The starting design is an 83-residue helical minibinder that rests its second and third helices against an archaeal enzyme subunit, imidazole glycerol phosphate synthase subunit HisH from Thermoproteaceae.

Target sequence: MIVGVVDYTVGNIGSVLTALKRAGAVPVVVKGVEEAGRVDAVVLPGVGTYEAAYALARQFKEVVLEKPTLAICLGMQLLFESSEEGGGQGLGVFKGRVERIKARKVPNIGWRYTHVVKNSEIIAEGYYYYLHSYGVRWGENEAYTAYIKLEEKYVAAVERGHIIGVQFHPERSGRTGLELIKRFLAVAKR

Starting binder: HRRIRRVRPDMTEPEKLLVLAANLIEEYEAVRDRDPAEADEIEKQANEILLQLGDASMESPDFTDEDYRRRYALAERLDKARQ

Modelled complex:
């Protein structure tokens, strides 16, 4: 399975490439829509600034809607309607607004237990690695699959069909994260 | 009666990192109420070691099932200590 990792900035996509290869995929770096059209699945990584990532990611909206997609951290946030980070618009795949999290310590750094509220073939409960200053407040929404509890609950995962977004970094979360990536690939292969 | 485990040269890299993380988490638990600034620095160091373990589990064939369980338990312990 060929998986395109969107390269919208000079960043640390090495961990994503390594985790995809470990999970049994053939990762390739893609920078344009034509390249993304030829892959079996797409990953939106979570590095760079919101403004830079949005500028590139908006070109990929149709690909995201048509192909299996895993969006990580900043990549998940781009799928929402808007973000306080950079005053930016989002791709609007999921309802919700990205805002600066309310917590005693910002950014939220470290492992948090992720609570799953819907049956999912991909997202499982467990400890995952988080590093973020912005998030989406938890609420009733068909697409909201999982949350973390800081001072308030924040969306940890969203899911609609073949489009999966996670606030955490599965590529940095050890076996728990690797198994999530494997399940994503298995579902995408169907 | 806390016991600080020592890292030995004959340990594997995962074993060394697990010992370091365990010692840091015990230190965090000991100081977190008395010195929040020191506790924050220790937590940062513990998170960095746990992250190295996560990366090693993706890269290294030497990572055993027991190493996975130990890292997971340490992550849980640190999270619970933060409340």
């Amino acid at each position: 399975m060929i998986v395109g990792v969107v390269d919208y900035t000079v960043g640390n996509i090495g961990s994503v490439l390594t985790a995809l290869k470990r999970a049994g995929a053939v990762p390739v770096v893609v920078k344009g829509v034509e390249e993304a059209g030829r892959v079996d699945a797409v990953v939106l990584p979570g590095v760079g600034t919101y403004e830079a990532a949005y500028a590139l990611a908006r070109q990929f909206k149709e690909v995201v809607l048509e192909k299996p997609t895993l969006a990580i951290c900043l990549g998940m946030q781009l799928l929402f309607e808007s973000s306080e980070e950079g005053g930016g618009q989002g791709l609007g795949v999921f309802k919700g607004r990205v805002e600066r999290i309310k917590a005693r310590k910002v950014p939220n750094i470290g492992w948090r237990y992720t609570h799953v509220v819907k049956n999912s073939e991909i997202i499982a409960e467990g400890y995952y690695y988080y590093l973020h200053s912005y998030g989406v407040r938890w609420g009733e929404n068909e697409a909201y699959t999982a949350y973390i509890k800081l001072e308030e609950k924040y969306v940890a995962a969203v899911e609609r069909g073949h489009i999966i977004g996670v606030q955490f970094h599965p590529e940095r979360s050890g076996r728990t994260g690797l198994e999530l990536i494997k399940r994503f690939l298995a579902v995408a292969k169907r | 009666h806390r016991r600080i485990r020592r890292v030995r040269p004959d340990m594997t890299e995962p074993e060394k990192l697990l010992v370091l993380a365990a010692n840091l988490i015990e230190e965090y638990e000991a100081v977190r109420d008395r010195d929040p600034a020191e506790a924050d620095e220790i937590e940062k160091q513990a998170n960095e070691i746990l992250l190295q373990l996560g990366d090693a589990s993706m890269e290294s064939p030497d990572f055993t099932d027991e190493d996975y369980r130990r890292r997971y338990a340490l992550a849980e312990r640190l999270d619970k200590a933060r409340q």

On the binder's second helix, D40 and E43 pair with the target's K105, and D55 with its R172. Binder L50 lies against target W111, L51 against Y129 and R172, and M58 among A19, E171, G174 and L178. The third helix runs from the target's R175 across W111 and Y127 to R112.

All structures here are computed, and the effect of each edit is inferred from how a predicted interface is rated, with nothing measured. Edits are always to the binder, and each candidate is built from and compared with the best design so far.

The first candidate combines E43→D and Q83→E. E43 forms a salt bridge with target K105, while Q83, at the binder's tip, has no lasting partner. The pair is a predicted loss and is dropped. Neither new residue holds on to the target, and binder R82 loses a backbone hydrogen bond to target I109, though D40 picks up target R104. Aspartate may be too short to reach K105, but the edits are not tested separately.

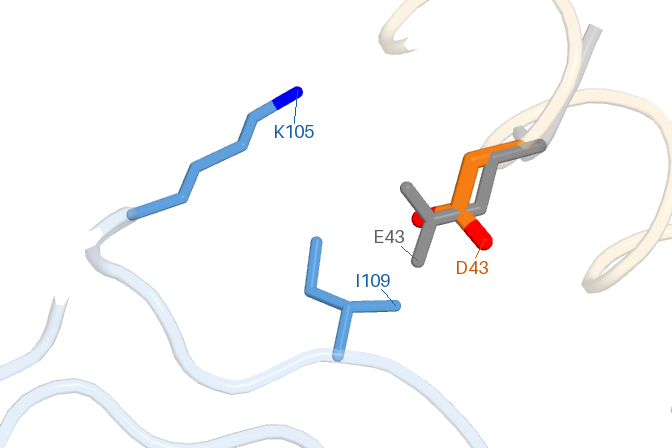
E43→D near target K105 and I109, with the old side chain in gray, the new one in orange and target residues in blue. In every panel, a dashed line is a polar contact in that particular model; only those that persist from model to model count as bonds in the text.

Y72→I replaces a third-helix tyrosine that leans on target Y127 and hydrogen-bonds to its backbone. The edit is predicted to be harmless but brings no gain, so tyrosine stays. Isoleucine only grazes target Y127 and T176. New contacts elsewhere, including a salt bridge from binder E59 to target R22, may compensate.

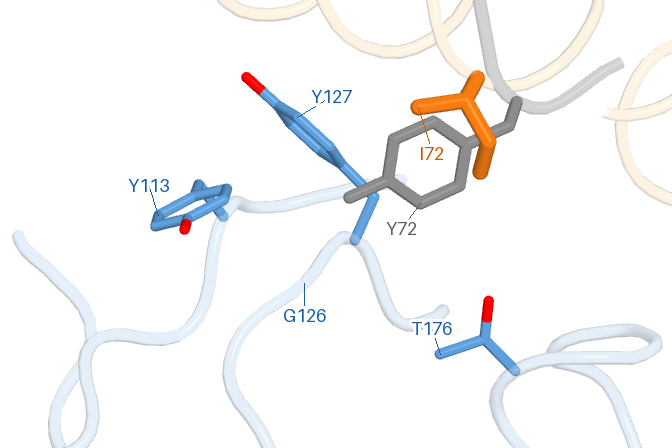
Y72→I with target Y113, Y127 and T176.

N47→Q lengthens a second-helix side chain that just brushes target I109, G110 and W111. This candidate is expected to be a stronger binder and becomes the best design so far. Glutamine settles against G110 and hydrogen-bonds to the backbone of W111. Its extra methylene probably brings the same amide group within reach of the target's main chain.

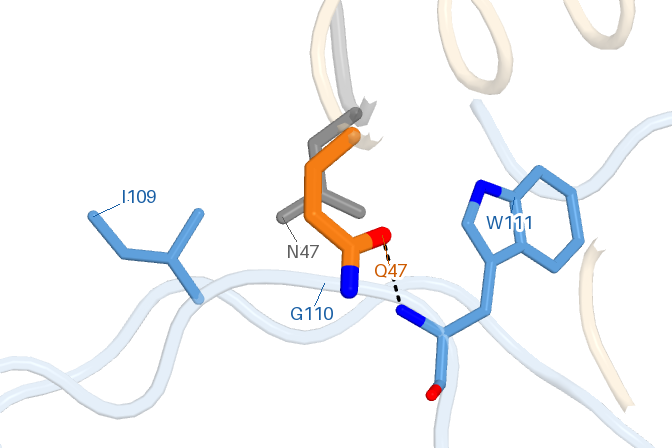
N47→Q beside target I109, G110 and W111.

M58→N changes the methionine nestled among target A19, E171, G174 and L178, whose backbone also bonds to target R22. A loss is predicted, and methionine is retained. Asparagine makes a hydrogen bond to the E171 backbone but gives up the other contacts, likely a poor trade in this partly nonpolar patch.

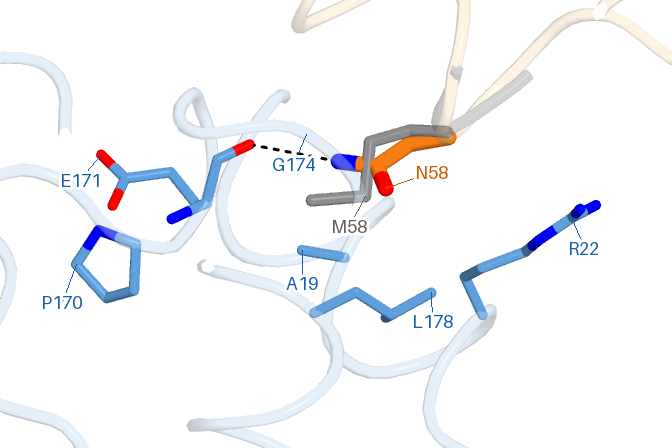
M58→N among target A19, R22, E171, G174 and L178.

L51→Q comes together with Y68→W. The leucine sits against target Y129 and R172, and the tyrosine lies along target R175 and hydrogen-bonds to T176. The result is a large predicted loss, and both edits are discarded. Glutamine still meets Y129 and bonds to the R172 backbone, while tryptophan covers R175 and T176 without the hydrogen bond. Binder L50 leaves target W111, and the salt bridge from D55 to target R172 breaks. A polar group at 51 may unsettle the middle of the interface, though the bulkier ring could also be responsible.

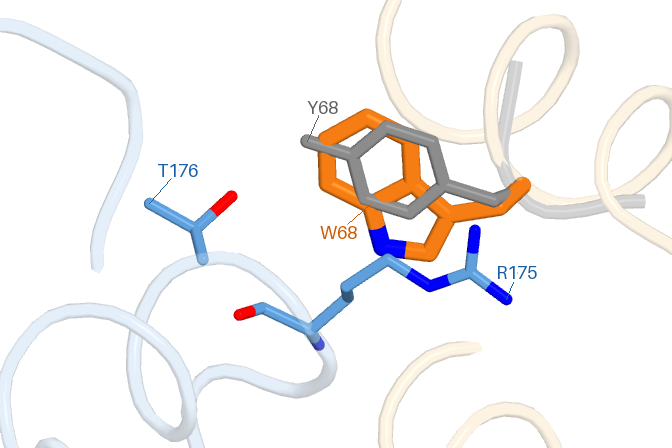
Y68→W against target R175 and T176.

Another candidate pairs K44→D with M58→V. K44 has no regular contact with the target, and M58 occupies the patch by target A19 and L178. Together they give a predicted gain, and both are carried forward. D44 forms a salt bridge with target K105, replacing the one from D40. Valine keeps the backbone bond to target R22 and fits against R22, G174, R175 and L178. An acid plausibly suits K105 better than a second lysine does, and valine stays nonpolar, but the credit cannot be divided.

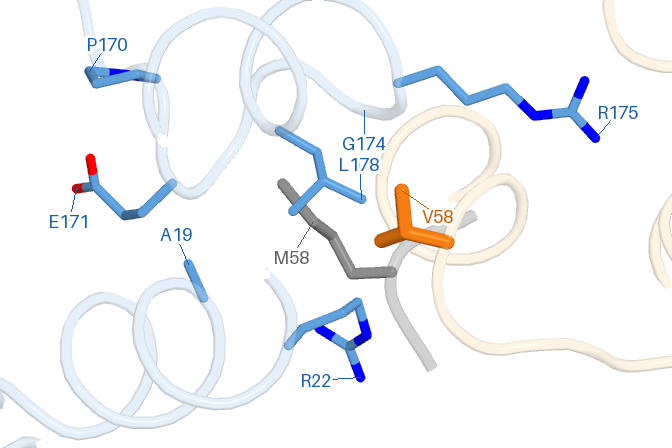
M58→V with target A19, R22, G174, R175 and L178.

S57→D alters a second-helix serine that now touches and hydrogen-bonds to target R175. The edit is predicted to be helpful and joins the best design so far. Aspartate keeps a bond to the R175 backbone, adds a salt bridge to its side chain and lies against G174. Matching the arginine's charge seems to outweigh small losses nearby, such as the bond from binder Y68 to target T176.

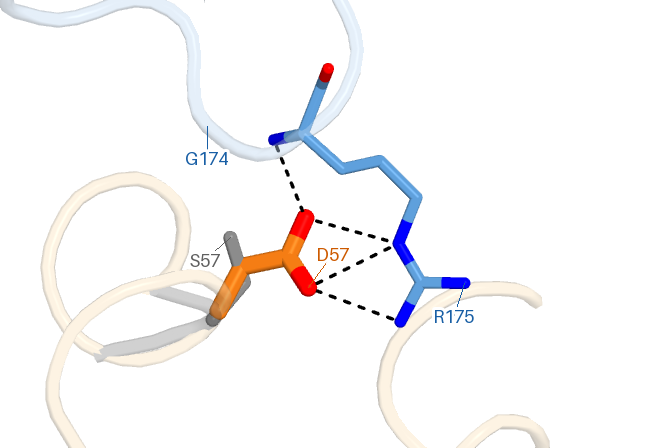
S57→D next to target G174 and R175.

R82→M removes an arginine near the binder's end that bonds to the backbone of target I109 and W111 but also lies against the like-charged R112. Predicted binding is about unchanged, and arginine stays. Methionine keeps only the R112 contact, so relief from repulsion may offset the lost hydrogen bonds.

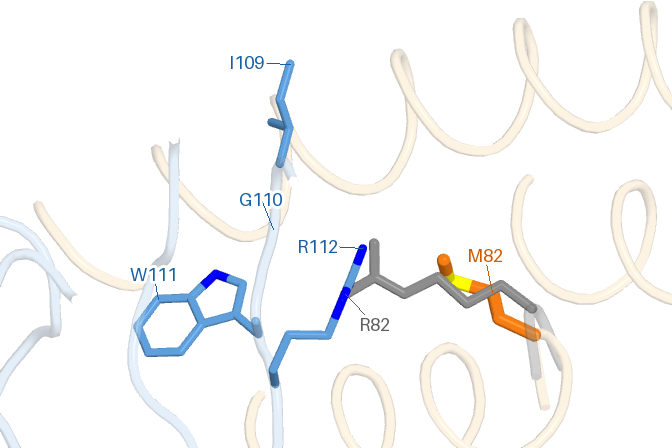
R82→M near target I109, W111 and R112.

E76→A trims a third-helix glutamate that rests on target Y127. The prediction hardly moves, and the edit is not adopted. Alanine still touches the ring, suggesting that the contact needs only the base of the side chain.

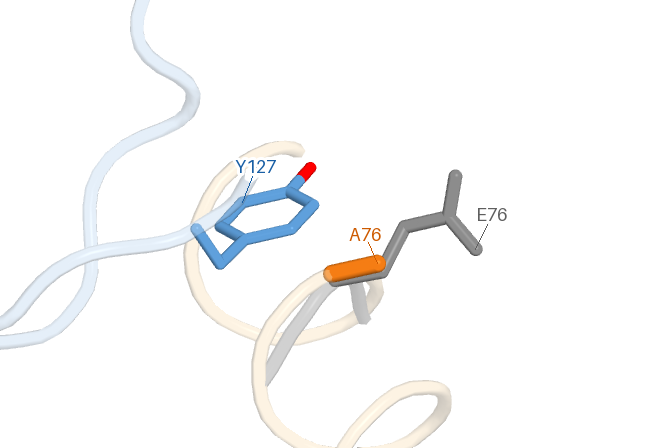
E76→A against target Y127.

D40→E extends an aspartate that now pairs with target R104 and touches K105, bonding to it through the binder's backbone. This is predicted to be harmless, with no gain to carry forward. Glutamate only touches K105, while binder E43 switches from K105 to R104. The neighbouring acids appear able to trade partners.

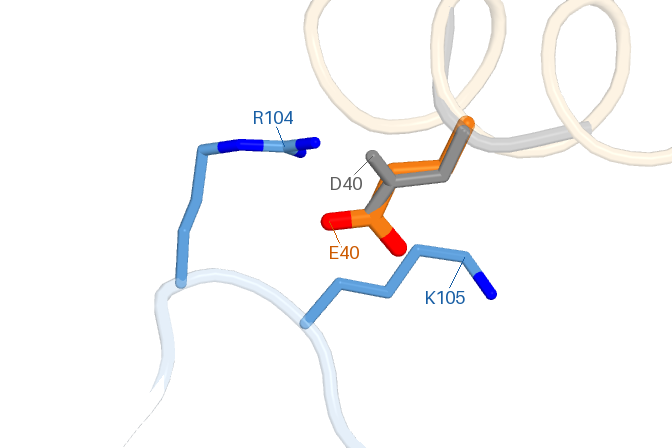
D40→E by target R104 and K105.

D40→K and L50→Q are tried together. D40 engages target R104 and K105, while L50 presses against target W111 and bonds to it through the binder's backbone. The candidate is expected to be a much weaker binder and is set aside. Lysine still touches K105 but cannot pair with R104, and glutamine scarcely reaches W111. Either the positive charge beside basic residues or the loss of nonpolar cover on the tryptophan could be the cause.

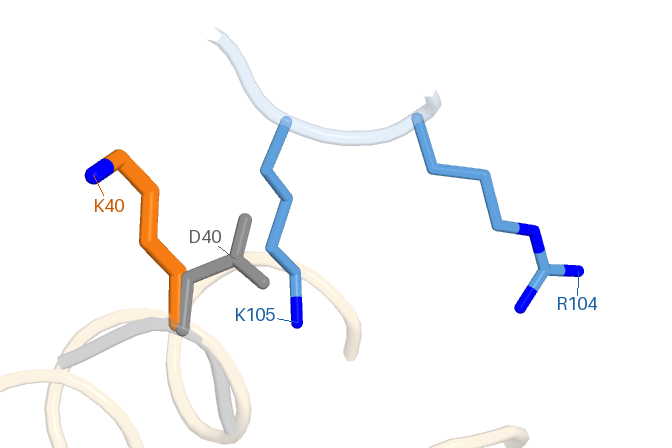
D40→K by target R104 and K105.

V58→N is combined with E59→Y. The valine contacts target R22, G174 and L178, and the glutamate only skims R22. Neither gain nor loss is predicted, so the old residues remain. This time asparagine keeps the R22 bond, touches G174 and L178, and bonds to the backbone of G174 and R175. Tyrosine lies on target T18 and R22 and bonds to the A19 backbone. The tyrosine or the edits adopted since M58→N may explain why asparagine is now tolerated.

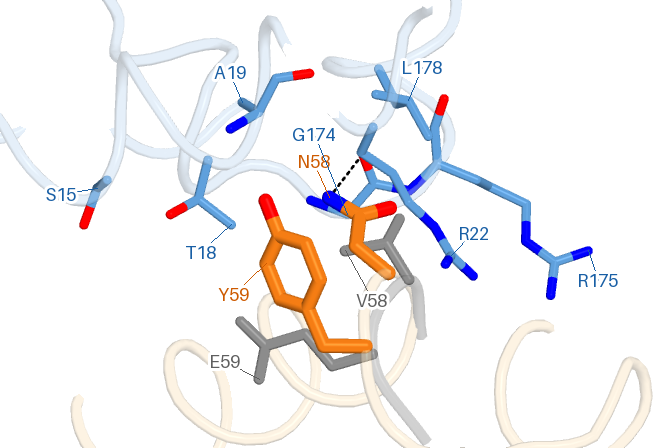
V58→N and E59→Y with target T18, A19, R22, G174, R175 and L178.

R71→L swaps a third-helix arginine that lies against target W111. It is predicted to be harmful and is not kept. Leucine still meets W111, but binder D57 loses its hold on target R175, while binder G54 and D55 find new hydrogen bonds. The local contact does not explain the loss, which may reflect a shift in how the binder sits.

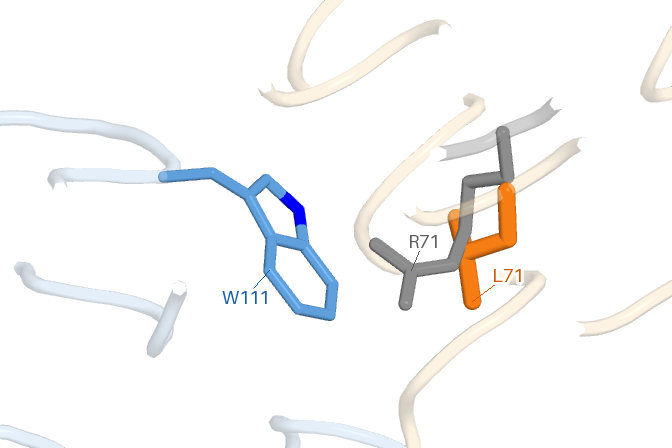
R71→L against target W111.

L51→N is paired with R82→M. L51 contacts target Y129 and R172, and R82 reaches target I109, W111 and R112. The predicted loss is large, and neither edit is retained. Asparagine keeps Y129 but loses R172, methionine touches only R112, and binder E43 replaces D79 as the salt-bridge partner of R112. Since R82→M alone makes little difference, the likely cause is the shorter, polar residue at 51.

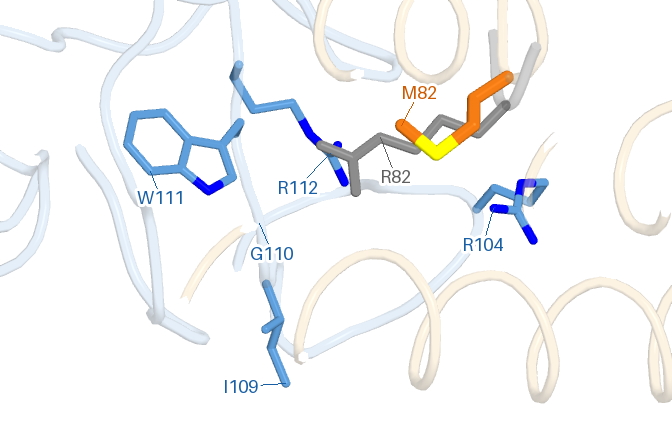
R82→M with target R104, I109, W111 and R112.

Y72→L replaces the tyrosine resting on target Y127. Binding is expected to stay about the same, and tyrosine is kept. Leucine makes no persistent contact, which, together with the isoleucine result, suggests that this ring contributes little.

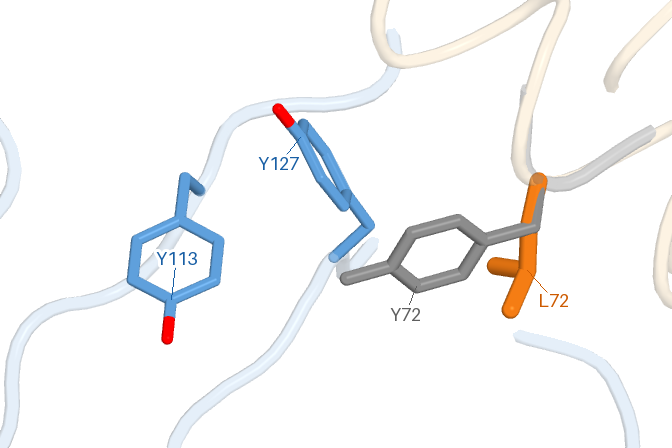
Y72→L near target Y113 and Y127.

R82→W puts a large ring in place of the arginine that bonds to target I109 and W111 and adjoins R112. The edit is predicted to be harmless, no more, and is left out. Tryptophan spreads over target R104, R112 and L150, and the added surface may simply balance the lost hydrogen bonds.

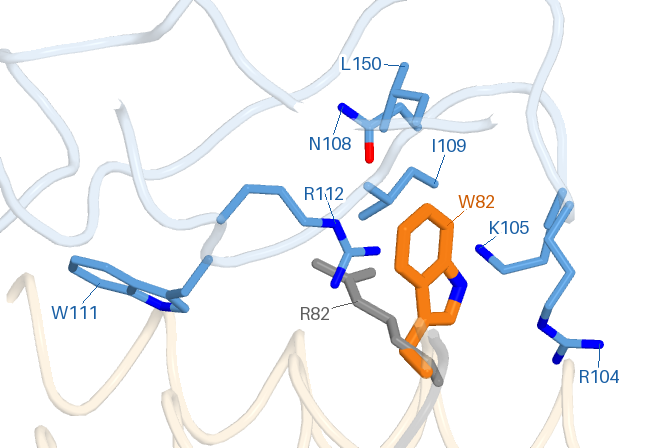
R82→W among target R104, I109, W111, R112 and L150.

D57→E lengthens the acid that touches target G174 and forms both a salt bridge and a backbone hydrogen bond with R175. No real change is predicted, so aspartate stays. Glutamate keeps these contacts except for the salt bridge, so a negative charge near R175 may be enough without a close pairing.

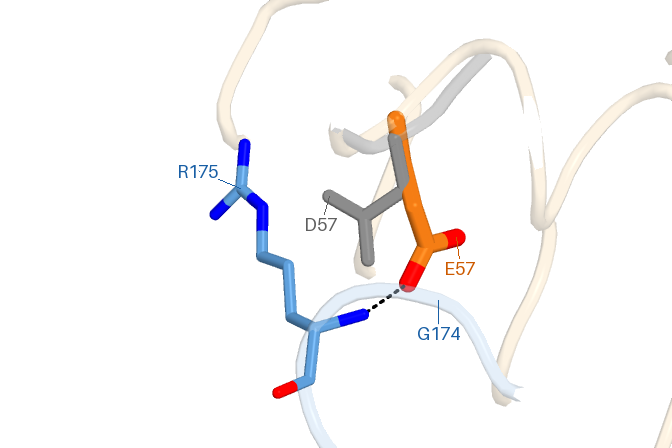
D57→E beside target G174 and R175.

D57→T puts a neutral residue at the same spot by target G174 and R175. This is a predicted loss and is dropped. Threonine retains only the bond to the R175 backbone, and binder D65 also loses its salt bridge to that arginine. As serine also does worse than aspartate, charge appears to be what matters here.

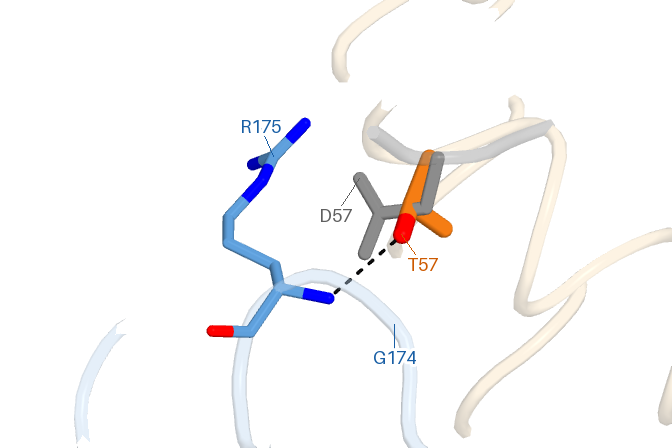
D57→T beside target G174 and R175.

The best design overall carries K44→D, N47→Q, S57→D and M58→V. It is expected to be a much stronger binder than the start, and its interface is predicted with confidence.

Final binder: HRRIRRVRPDMTEPEKLLVLAANLIEEYEAVRDRDPAEADEIEDQAQEILLQLGDADVESPDFTDEDYRRRYALAERLDKARQ

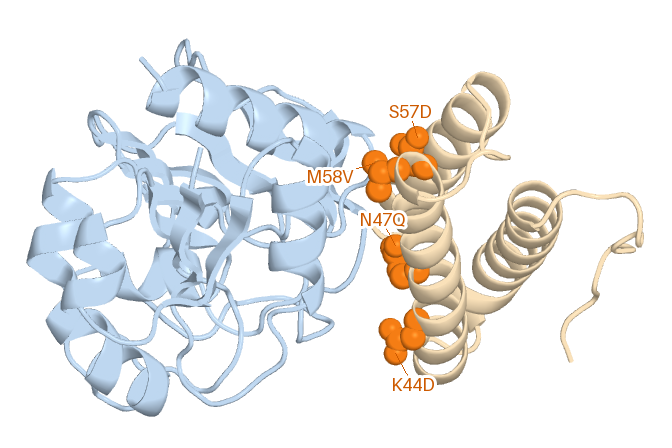
The final complex, with the target in pale blue, the binder in pale orange and the side chains that differ from the start as orange spheres.

Against this target, the predictions favor a nonpolar centre flanked by acids. The centre has leucine at binder position 51 against target Y129 and R172, leucine at 50 on W111, and glutamine at 47 to reach the W111 backbone. Aspartate or glutamate at 57 suits target R175, and the best design also places acids at 40, 43 and 44 by target R104 and K105, at 55 by R172, at 65 by R175 and at 79 by R112. Valine fits at 58 beside target L178, though its benefit is seen only together with D44, and arginine is preferred to leucine at 71. Positions 72, 76 and 82 tolerate the changes tried there.

The predictions argue against a polar residue at 51, a small neutral one at 57, and asparagine in place of methionine at 58. Lysine at 40, glutamine at 50, aspartate at 43, tryptophan at 68 and glutamate at 83 also call for caution, though each appears only in a pair of edits.